The target is a protein from the Sphingomonadaceae that contains a Rap1a immunity protein domain. Its binding site combines a methionine-rich helical surface, dotted with lysines, and a neighbouring loop. The binder is a helical miniprotein of 90 residues. All structures and outcomes described here are computed rather than measured.

Target sequence: MKVRYIVTIAVFCSASAASASMNAQLFYAKAVALEKKGMGAMLSKDLKPVMNEMKASGAAVKAENEAAKKLGSPLYCPPAKSGSMNSKQLLALFGAIPESRRKTINVQTAWKEILVKKFPC

Starting binder: NIKKILKKALFILYRNNGYSEKEAKKKAKKAIKKAEKKNDYLELLTIIVFTQAAQPAEDPKDAKELDKLLDEAFDELKKEYKKKLKKKKK

Here is the predicted structure of the unmutated complex.
């Protein structure tokens, strides 16, 4: 009886709009390696892609939250003057996601989960 | 000039985080002095990127300007670091 399995596949077509986001485990491994290099990271080919991924994922997650606000149910609520975030803090937040989950989600999804927990409404 | 680029980026960042013009100028100057003492502008650059990712600018013009300034800062810092490496070969 395979008819019931076909119905569940159709739900995933809308997720394609989040294309181009890096795998969260790949991103995390690269970010950890870059932090260990200190200033030597300036010579790594990974530094600019990792920073660009954070910029892109930040913008994409903000767009998701703006859409949710318009529907009356924001995903997260950052306060004014929420402070700054350094590399150690960022890596700790990604590191708190179980490795098995980091392997299955992209950076955009991981960042959204982080912000939802960090800035509850 | 890395200091000028990052100072402007920090001002935009703090203004969009809800700080007044006066507060944003003061905080930007303080952050630049700290990075200068440590000679660690890369740490400051990463802080700006990650802070922006957590709370991107509401105004699209500010978001574009900040992104442009960060790219300029990255290129300038990379040039300065490569220059320092060549001097160490002597």
């Amino acid at each position: 009886m395979k008819v019931r399995y076909i119905v569940t596949i159709a739900v995933f077509c809308s997720a394609s709009a989040a294309s181009a986001s890096m795998n969260a485990q790949l991103f995390y491994a690269k970010a950890v390696a870059l932090e260990k290099k200190g200033m030597g990271a300036m010579l790594s080919k990974d530094l600019k892609p990792v920073m660009n991924e954070m910029k892109a994922s930040g913008a994409a997650v903000k767009a998701e939250n703006e859409a949710a606000k318009k529907l009356g149910s924001p995903l997260y609520c950052p306060p004014a003057k929420s402070g700054s975030m350094n590399s150690k803090q960022l890596l700790a937040l990604f590191g708190a996601i179980p490795e098995s989950r980091r392997k299955t989600i992209n950076v955009q999804t991981a960042w959204k989960e982080i912000l939802v927990k960090k800035f509850p409404c | 000039n890395i200091k000028k680029i990052l100072k402007k980026a920090l001002f935009i960042l703090y203004r969009n985080n809800g700080y007044s013009e006066k507060e944003a100028k003061k905080k930007a100057k303080k952050a630049i002095k700290k990075a200068e003492k440590k000679n660690d502008y890369l740490e400051l650059l990463t802080i700006i990127v990650f802070t922006q990712a957590a709370q991107p600018a509401e105004d699209p013009k500010d978001a574009k300007e900040l992104d442009k300034l960060l790219d300029e800062a990255f290129d300038e810092l990379k040039k300065e670091y490569k220059k320092k490496l060549k001097k160490k070969k002597k």

The binder's third and fourth helices lie across the target's helices, while its first two approach the target loop around K81.

The first trial changes Y to Q at position 19 and L to F at position 45. The variant's predicted engagement with the target fades sharply. Loop residue Q19 still touches target K81, and F45 in the third helix reaches target M51 more fully than leucine does. However, binder N17 loses its backbone hydrogen bond to K81, and binder A53 its packing against target W111, suggesting a disturbed fit.

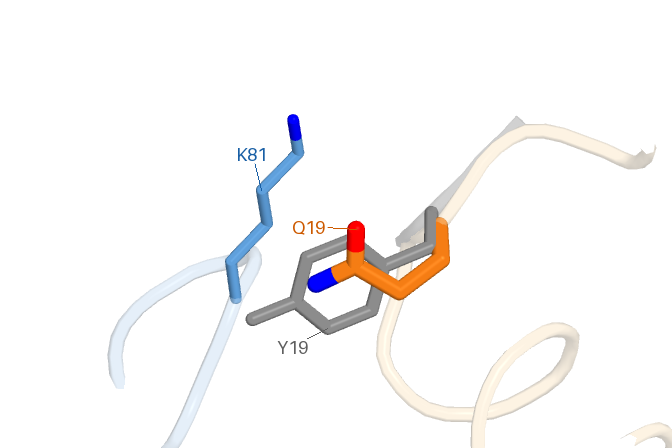
Y to Q at position 19 beside target K81, with the old side chain gray, the new one orange and target residues blue. Dashes in these pictures mark polar contacts in a single prediction; a bond that most other predictions lack is treated as absent in the text.

The next trial changes E to L at position 23 and A to V at position 53. What these edits do, in the prediction, is greatly reduce binding. Leucine in the second helix cannot keep glutamate's salt bridge to target K81. Valine, at the end of the third helix, adds contact with target K55 but loses alanine's backbone hydrogen bond to target W111. Its branched side chain may hold the backbone too far away.

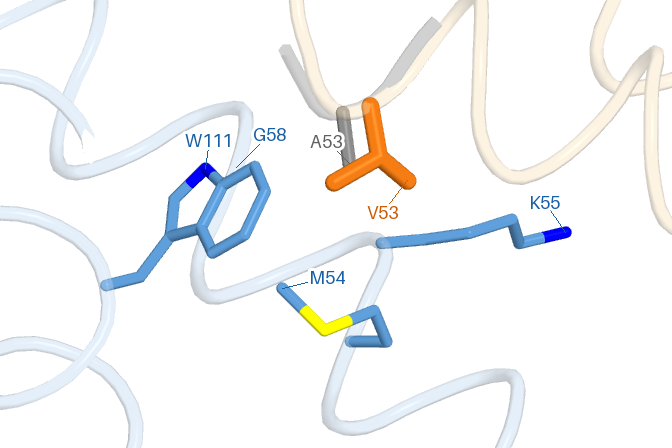
A to V at position 53, with target M54, K55, G58 and W111.

Another trial combines N to K at position 17, K to E at 34, I to T at 47 and Q to Y at 55. The computed outcome is essentially no change. K17 hydrogen-bonds to the backbone of target S82 and G83 instead of K81. Y55 trades a hydrogen bond to S82 for packing that extends to target F119. T47 still touches target N86, and position 34 stays clear of the interface. Gains and losses may cancel, and the starting design stands.

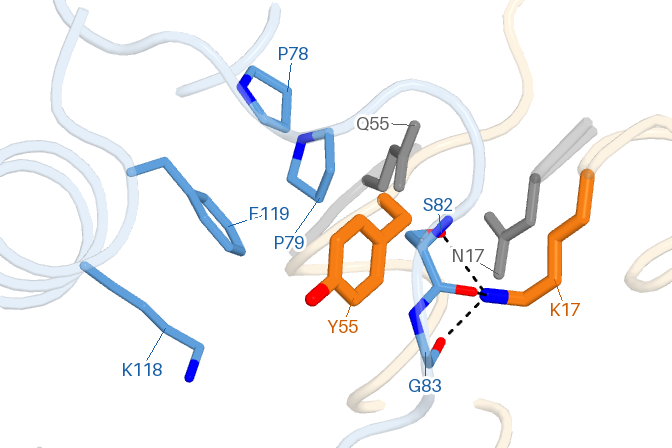
Q to Y at position 55 and N to K at 17, with target P78, S82, G83 and F119.

N to K at position 17 is then paired with D to N at position 40. With these edits, the model suggests, the binder may well bind more avidly. K17, in the first helix, now keeps the backbone bond to target K81 while adding hydrogen bonds to S82 and G83. Loop position 40 only grazes target M39 either way. The long lysine's hold on the target loop is a plausible cause, despite the loss of binder E23's salt bridge. Both edits are carried forward in the best design so far.

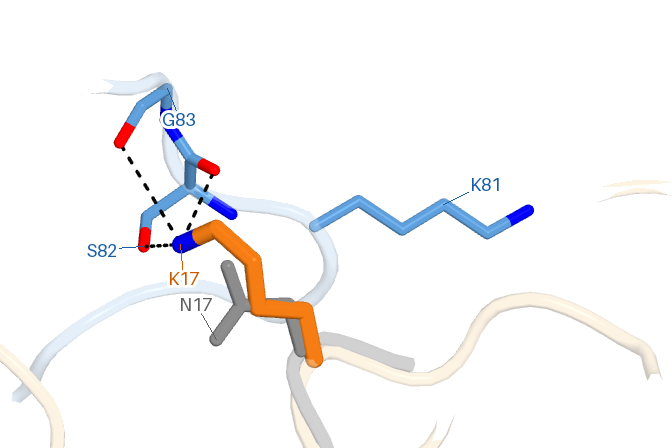
N to K at position 17, with target K81, S82 and G83.

The following trial changes N to W at position 40 and K to E at position 78. Here the edits lower predicted binding. Tryptophan finds no lasting contact, and E78 in the fourth helix lies against target M42, as lysine does. Glutamate offers methionine less hydrocarbon surface, but the contacts do not settle the cause.

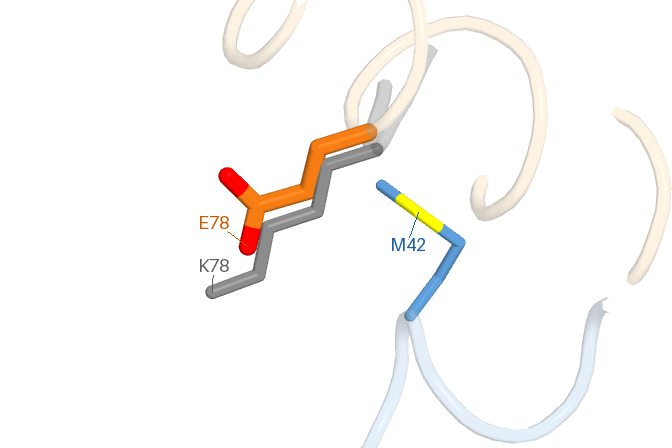
K to E at position 78 beside target M42.

Next come K to N at position 17, I to T at 47, F to L at 50 and Q to E at 52. What they produce in the model is roughly unaltered binding. N17 still hydrogen-bonds to the target loop, and binder E23 regains its salt bridge, perhaps offsetting losses in the third helix. There L50 keeps target M54, M85, N86 and L90 but gives up M51 and S87, while T47 only brushes the surface. Position 52 makes no lasting contact. The edits are not kept.

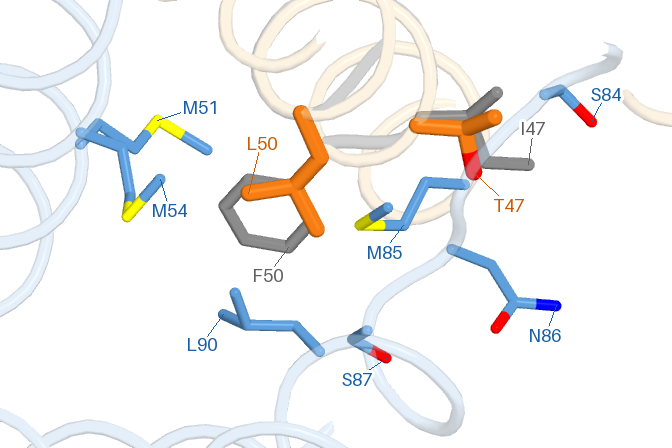
F to L at position 50 and I to T at 47, with target M51, M54, M85, N86, S87 and L90.

A further trial changes T to M at position 46, E to D at 58, D to N at 67 and K to F at 78. Predicted engagement with the target intensifies. M46 and F78 keep their predecessors' partners, target M51 and M42, but present more hydrophobic surfaces, and binder F74 gains contact with M51. D58 preserves a salt bridge to target K62 and remains near the like-charged E66. N67 rests against target K55 without the former salt bridge. Better burial of the methionines may explain the gain, though no edit is isolated. All four enter the best design so far.

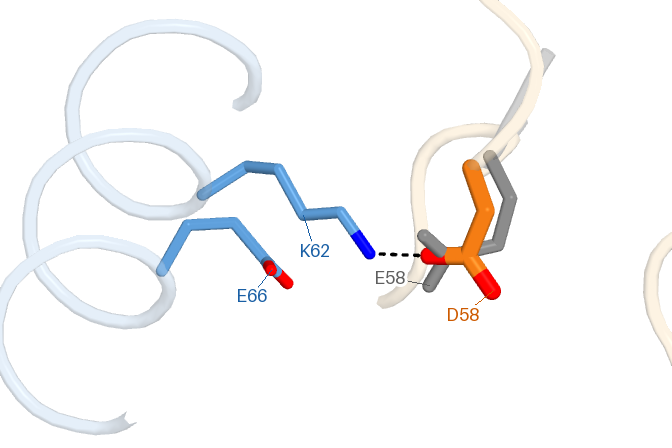
E to D at position 58, with target K62 and E66.

The next edits are Y to E at position 19, E to A at 23, L to V at 42 and D to E at 75. Their computed effect is to reduce binding. Positions 19 and 23 both let go of target K81, as does the backbone of binder K17. The shorter V42, in the third helix, no longer reaches target L47. A new salt bridge from E75 to target K48 apparently cannot compensate.

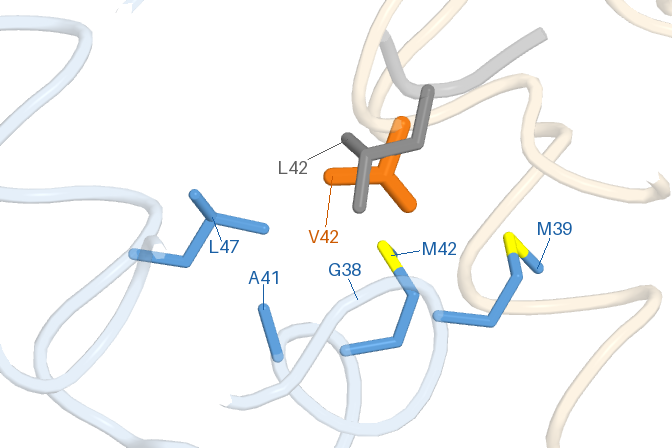
L to V at position 42, with target M39, M42 and L47.

E to F at position 23 is then tried with A to I at position 53. The predicted outcome is a large loss. F23 gives up the salt bridge to target K81, present in the best design so far. Isoleucine, like valine, touches target K55 but forfeits the backbone bond to W111, and binder F50 comes away from target M54. Crowding at position 53 is again a reasonable inference.

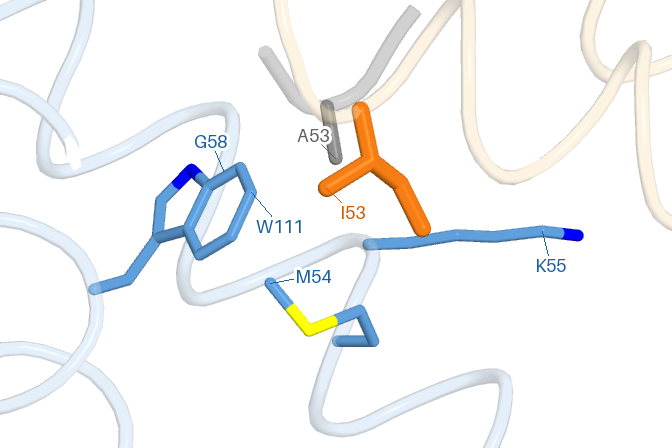
A to I at position 53, with target M54, K55, G58 and W111.

Another trial changes K to E at position 17 and A to V at position 53. With this pair, the binder is expected to bind far less avidly. E17 loses lysine's hydrogen bonds to the target loop, perhaps because a carboxylate cannot donate to backbone carbonyls. V53 again lacks the bond to target W111, so both sites give up polar anchors.

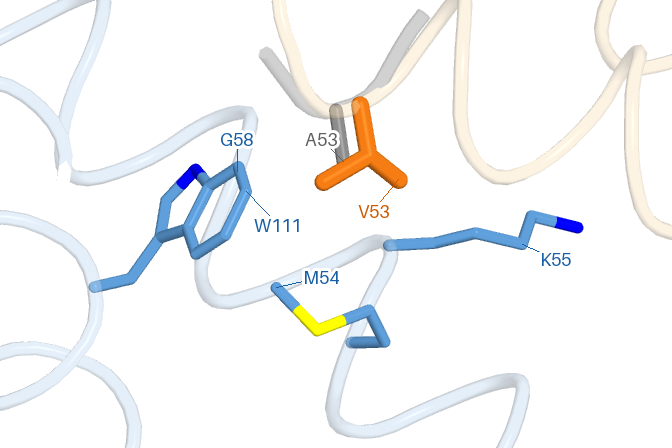
A to V at position 53, with target M54, K55, G58 and W111.

The following trial changes Q to M at position 55 and D to I at position 71. Here predicted binding falls steeply. Loop residue M55 touches target P78 and F119 but loses the hydrogen bond to S82. I71 abandons a salt bridge to target K55 and instead contacts target I9, outside the usual site. Binder F50 also leaves target M85 and N86, hinting at a wider rearrangement.

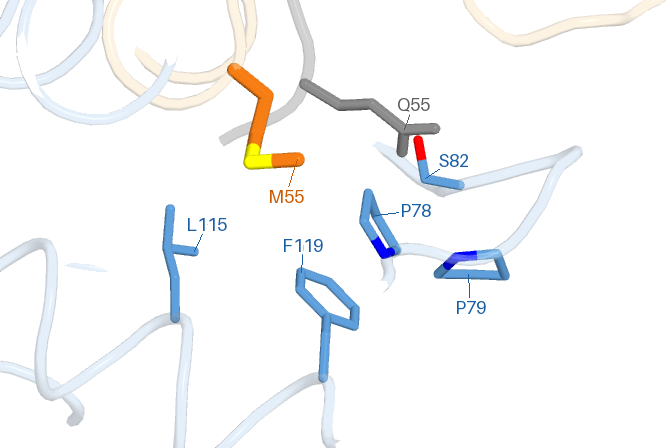
Q to M at position 55, with target P78, S82 and F119.

Next are L to V at position 42, F to M at 50, L to I at 70 and L to Y at 85. What they produce is much weaker computed binding. V42 loses target M39 and L47, and M50 loses target M54. In the fourth helix, I70 gains firmer contact with target M51, while Y85 stays against target L43. Thinner hydrophobic packing along the third helix is a likely explanation.

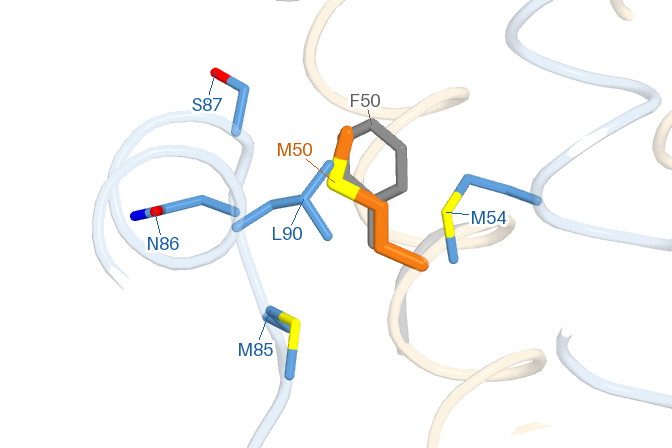
F to M at position 50, with target M54, M85, N86, S87 and L90.

A further trial changes K to Q at position 17 and P to G at position 56. Predicted engagement remains about steady. Q17 keeps hydrogen bonds to target K81 and G83 but not S82. Glycine largely gives up proline's contact with target K62, which the backbone of binder Q52 now hydrogen-bonds to, perhaps making up the difference. Neither edit is retained.

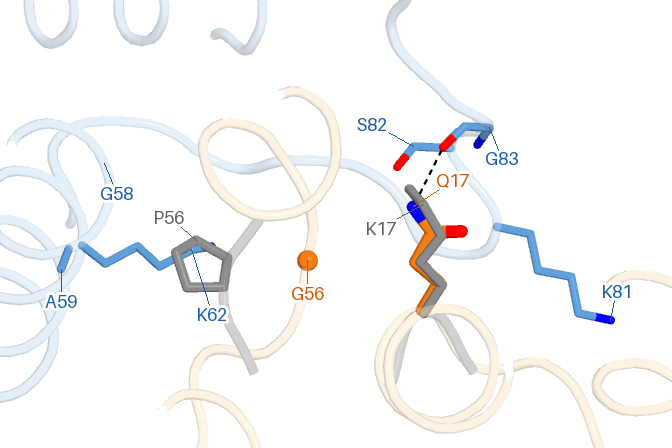
K to Q at position 17 and P to G at 56, with target K62, K81, S82 and G83.

A to F at position 53 is then paired with F to Y at position 74. What these edits do is markedly reduce modelled binding. F53 reaches further, to target S57, G58, L90 and F94, and Y74 adds target M42 to its contacts. Yet the backbone bonds from position 53 to target W111 and from binder K17 to target K81 both disappear. The extra packing seems to cost the binder its close fit.

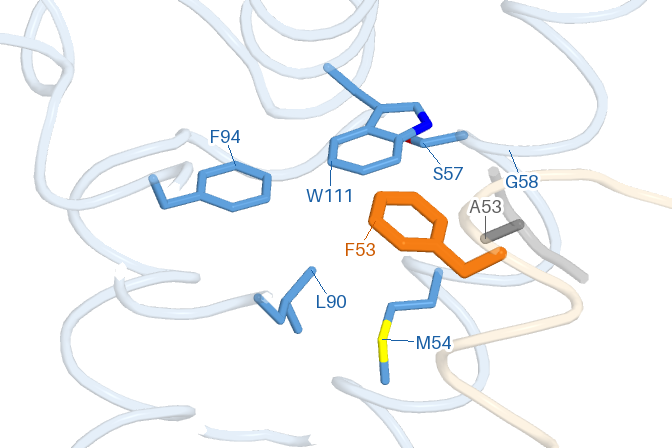
A to F at position 53, with target M54, S57, G58, L90, F94 and W111.

Another trial changes L to W at position 45 and D to W at position 71. The computed outcome is no appreciable change. W45 settles against target M51, which binder F74 releases. W71 exchanges the salt bridge to target K55 for packing against target K48. That bridge therefore appears replaceable, and bulk at position 45 tolerable. The best design so far stands.

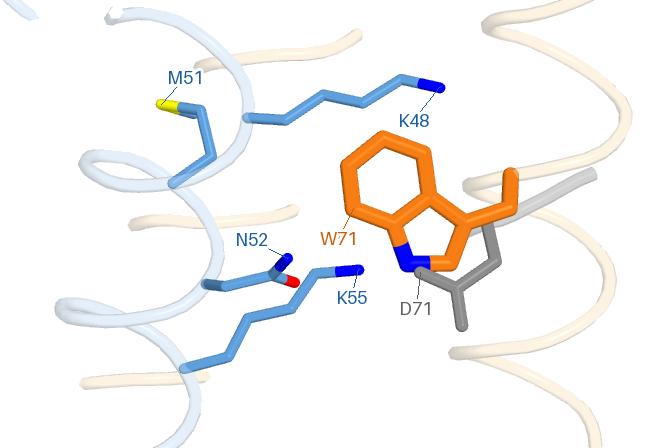
D to W at position 71, with target K48, M51, N52 and K55.

The next trial combines M to K at position 46, D to Y at 58, L to M at 70 and L to Y at 85. The prediction is that the binder binds less avidly. K46 still touches target M51 and forms a salt bridge with target E35, although binder E43 now lies near that same negative charge. Y58 loses the salt bridge to target K62, M70 meets target K55, and Y85 stays on target L43. The lost bridge and a charge beside methionine may outweigh the gains.

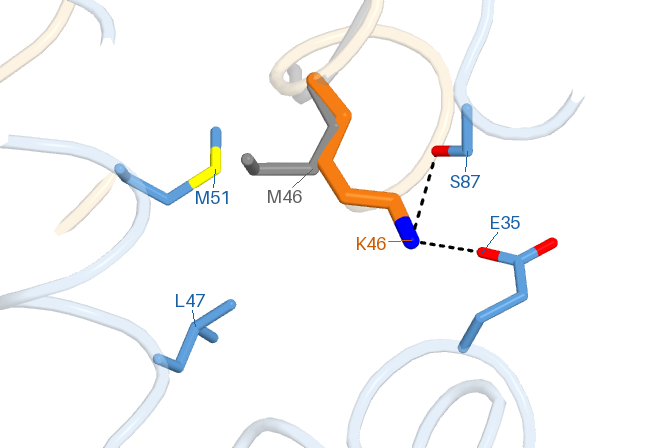
M to K at position 46, with target E35, L47, M51 and S87.

The best design overall carries N to K at position 17, D to N at 40, T to M at 46, E to D at 58, D to N at 67 and K to F at 78. It has a confidently modelled interface and is predicted to bind better than the start.

Final binder: NIKKILKKALFILYRNKGYSEKEAKKKAKKAIKKAEKKNNYLELLMIIVFTQAAQPADDPKDAKELNKLLDEAFDELFKEYKKKLKKKKK

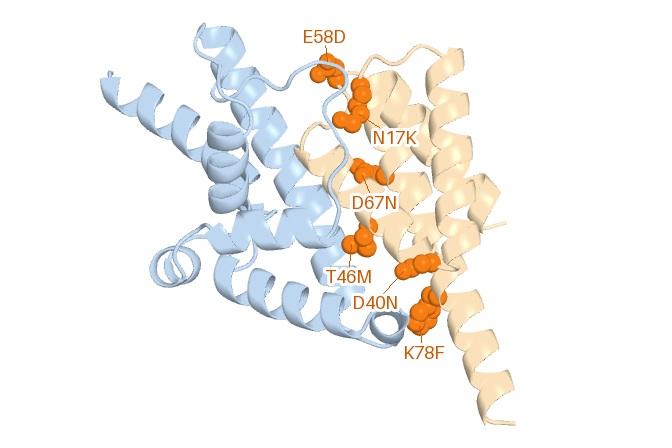
The final complex, with the target pale blue, the binder pale orange and side chains that differ from the start as orange spheres.

Because the edits come in groups, the preferences at single positions are inferences. The predictions favor a hydrophobic face over the target's methionines and leucines, formed by binder L42, M46, V49, F50, F74, F78, Y81 and L85. Leucine appears tolerable at position 50, whereas both variants with valine at 42 fare worse.

Around this face, the predictions favor a hydrogen-bond donor such as lysine, asparagine or glutamine at position 17, with Y19 beside target K81. They also favor an acidic residue at 58 facing target K62, while the salt bridges to target K55 look less critical.

The most consistent preference is for a small alanine at position 53, where the backbone can hydrogen-bond to target W111. Every variant with a larger residue there loses that bond and is predicted to bind far more weakly. The edits to avoid are those that add bulk at this position, shorten the side chain at 42 or loosen the hold on the target's K81 loop.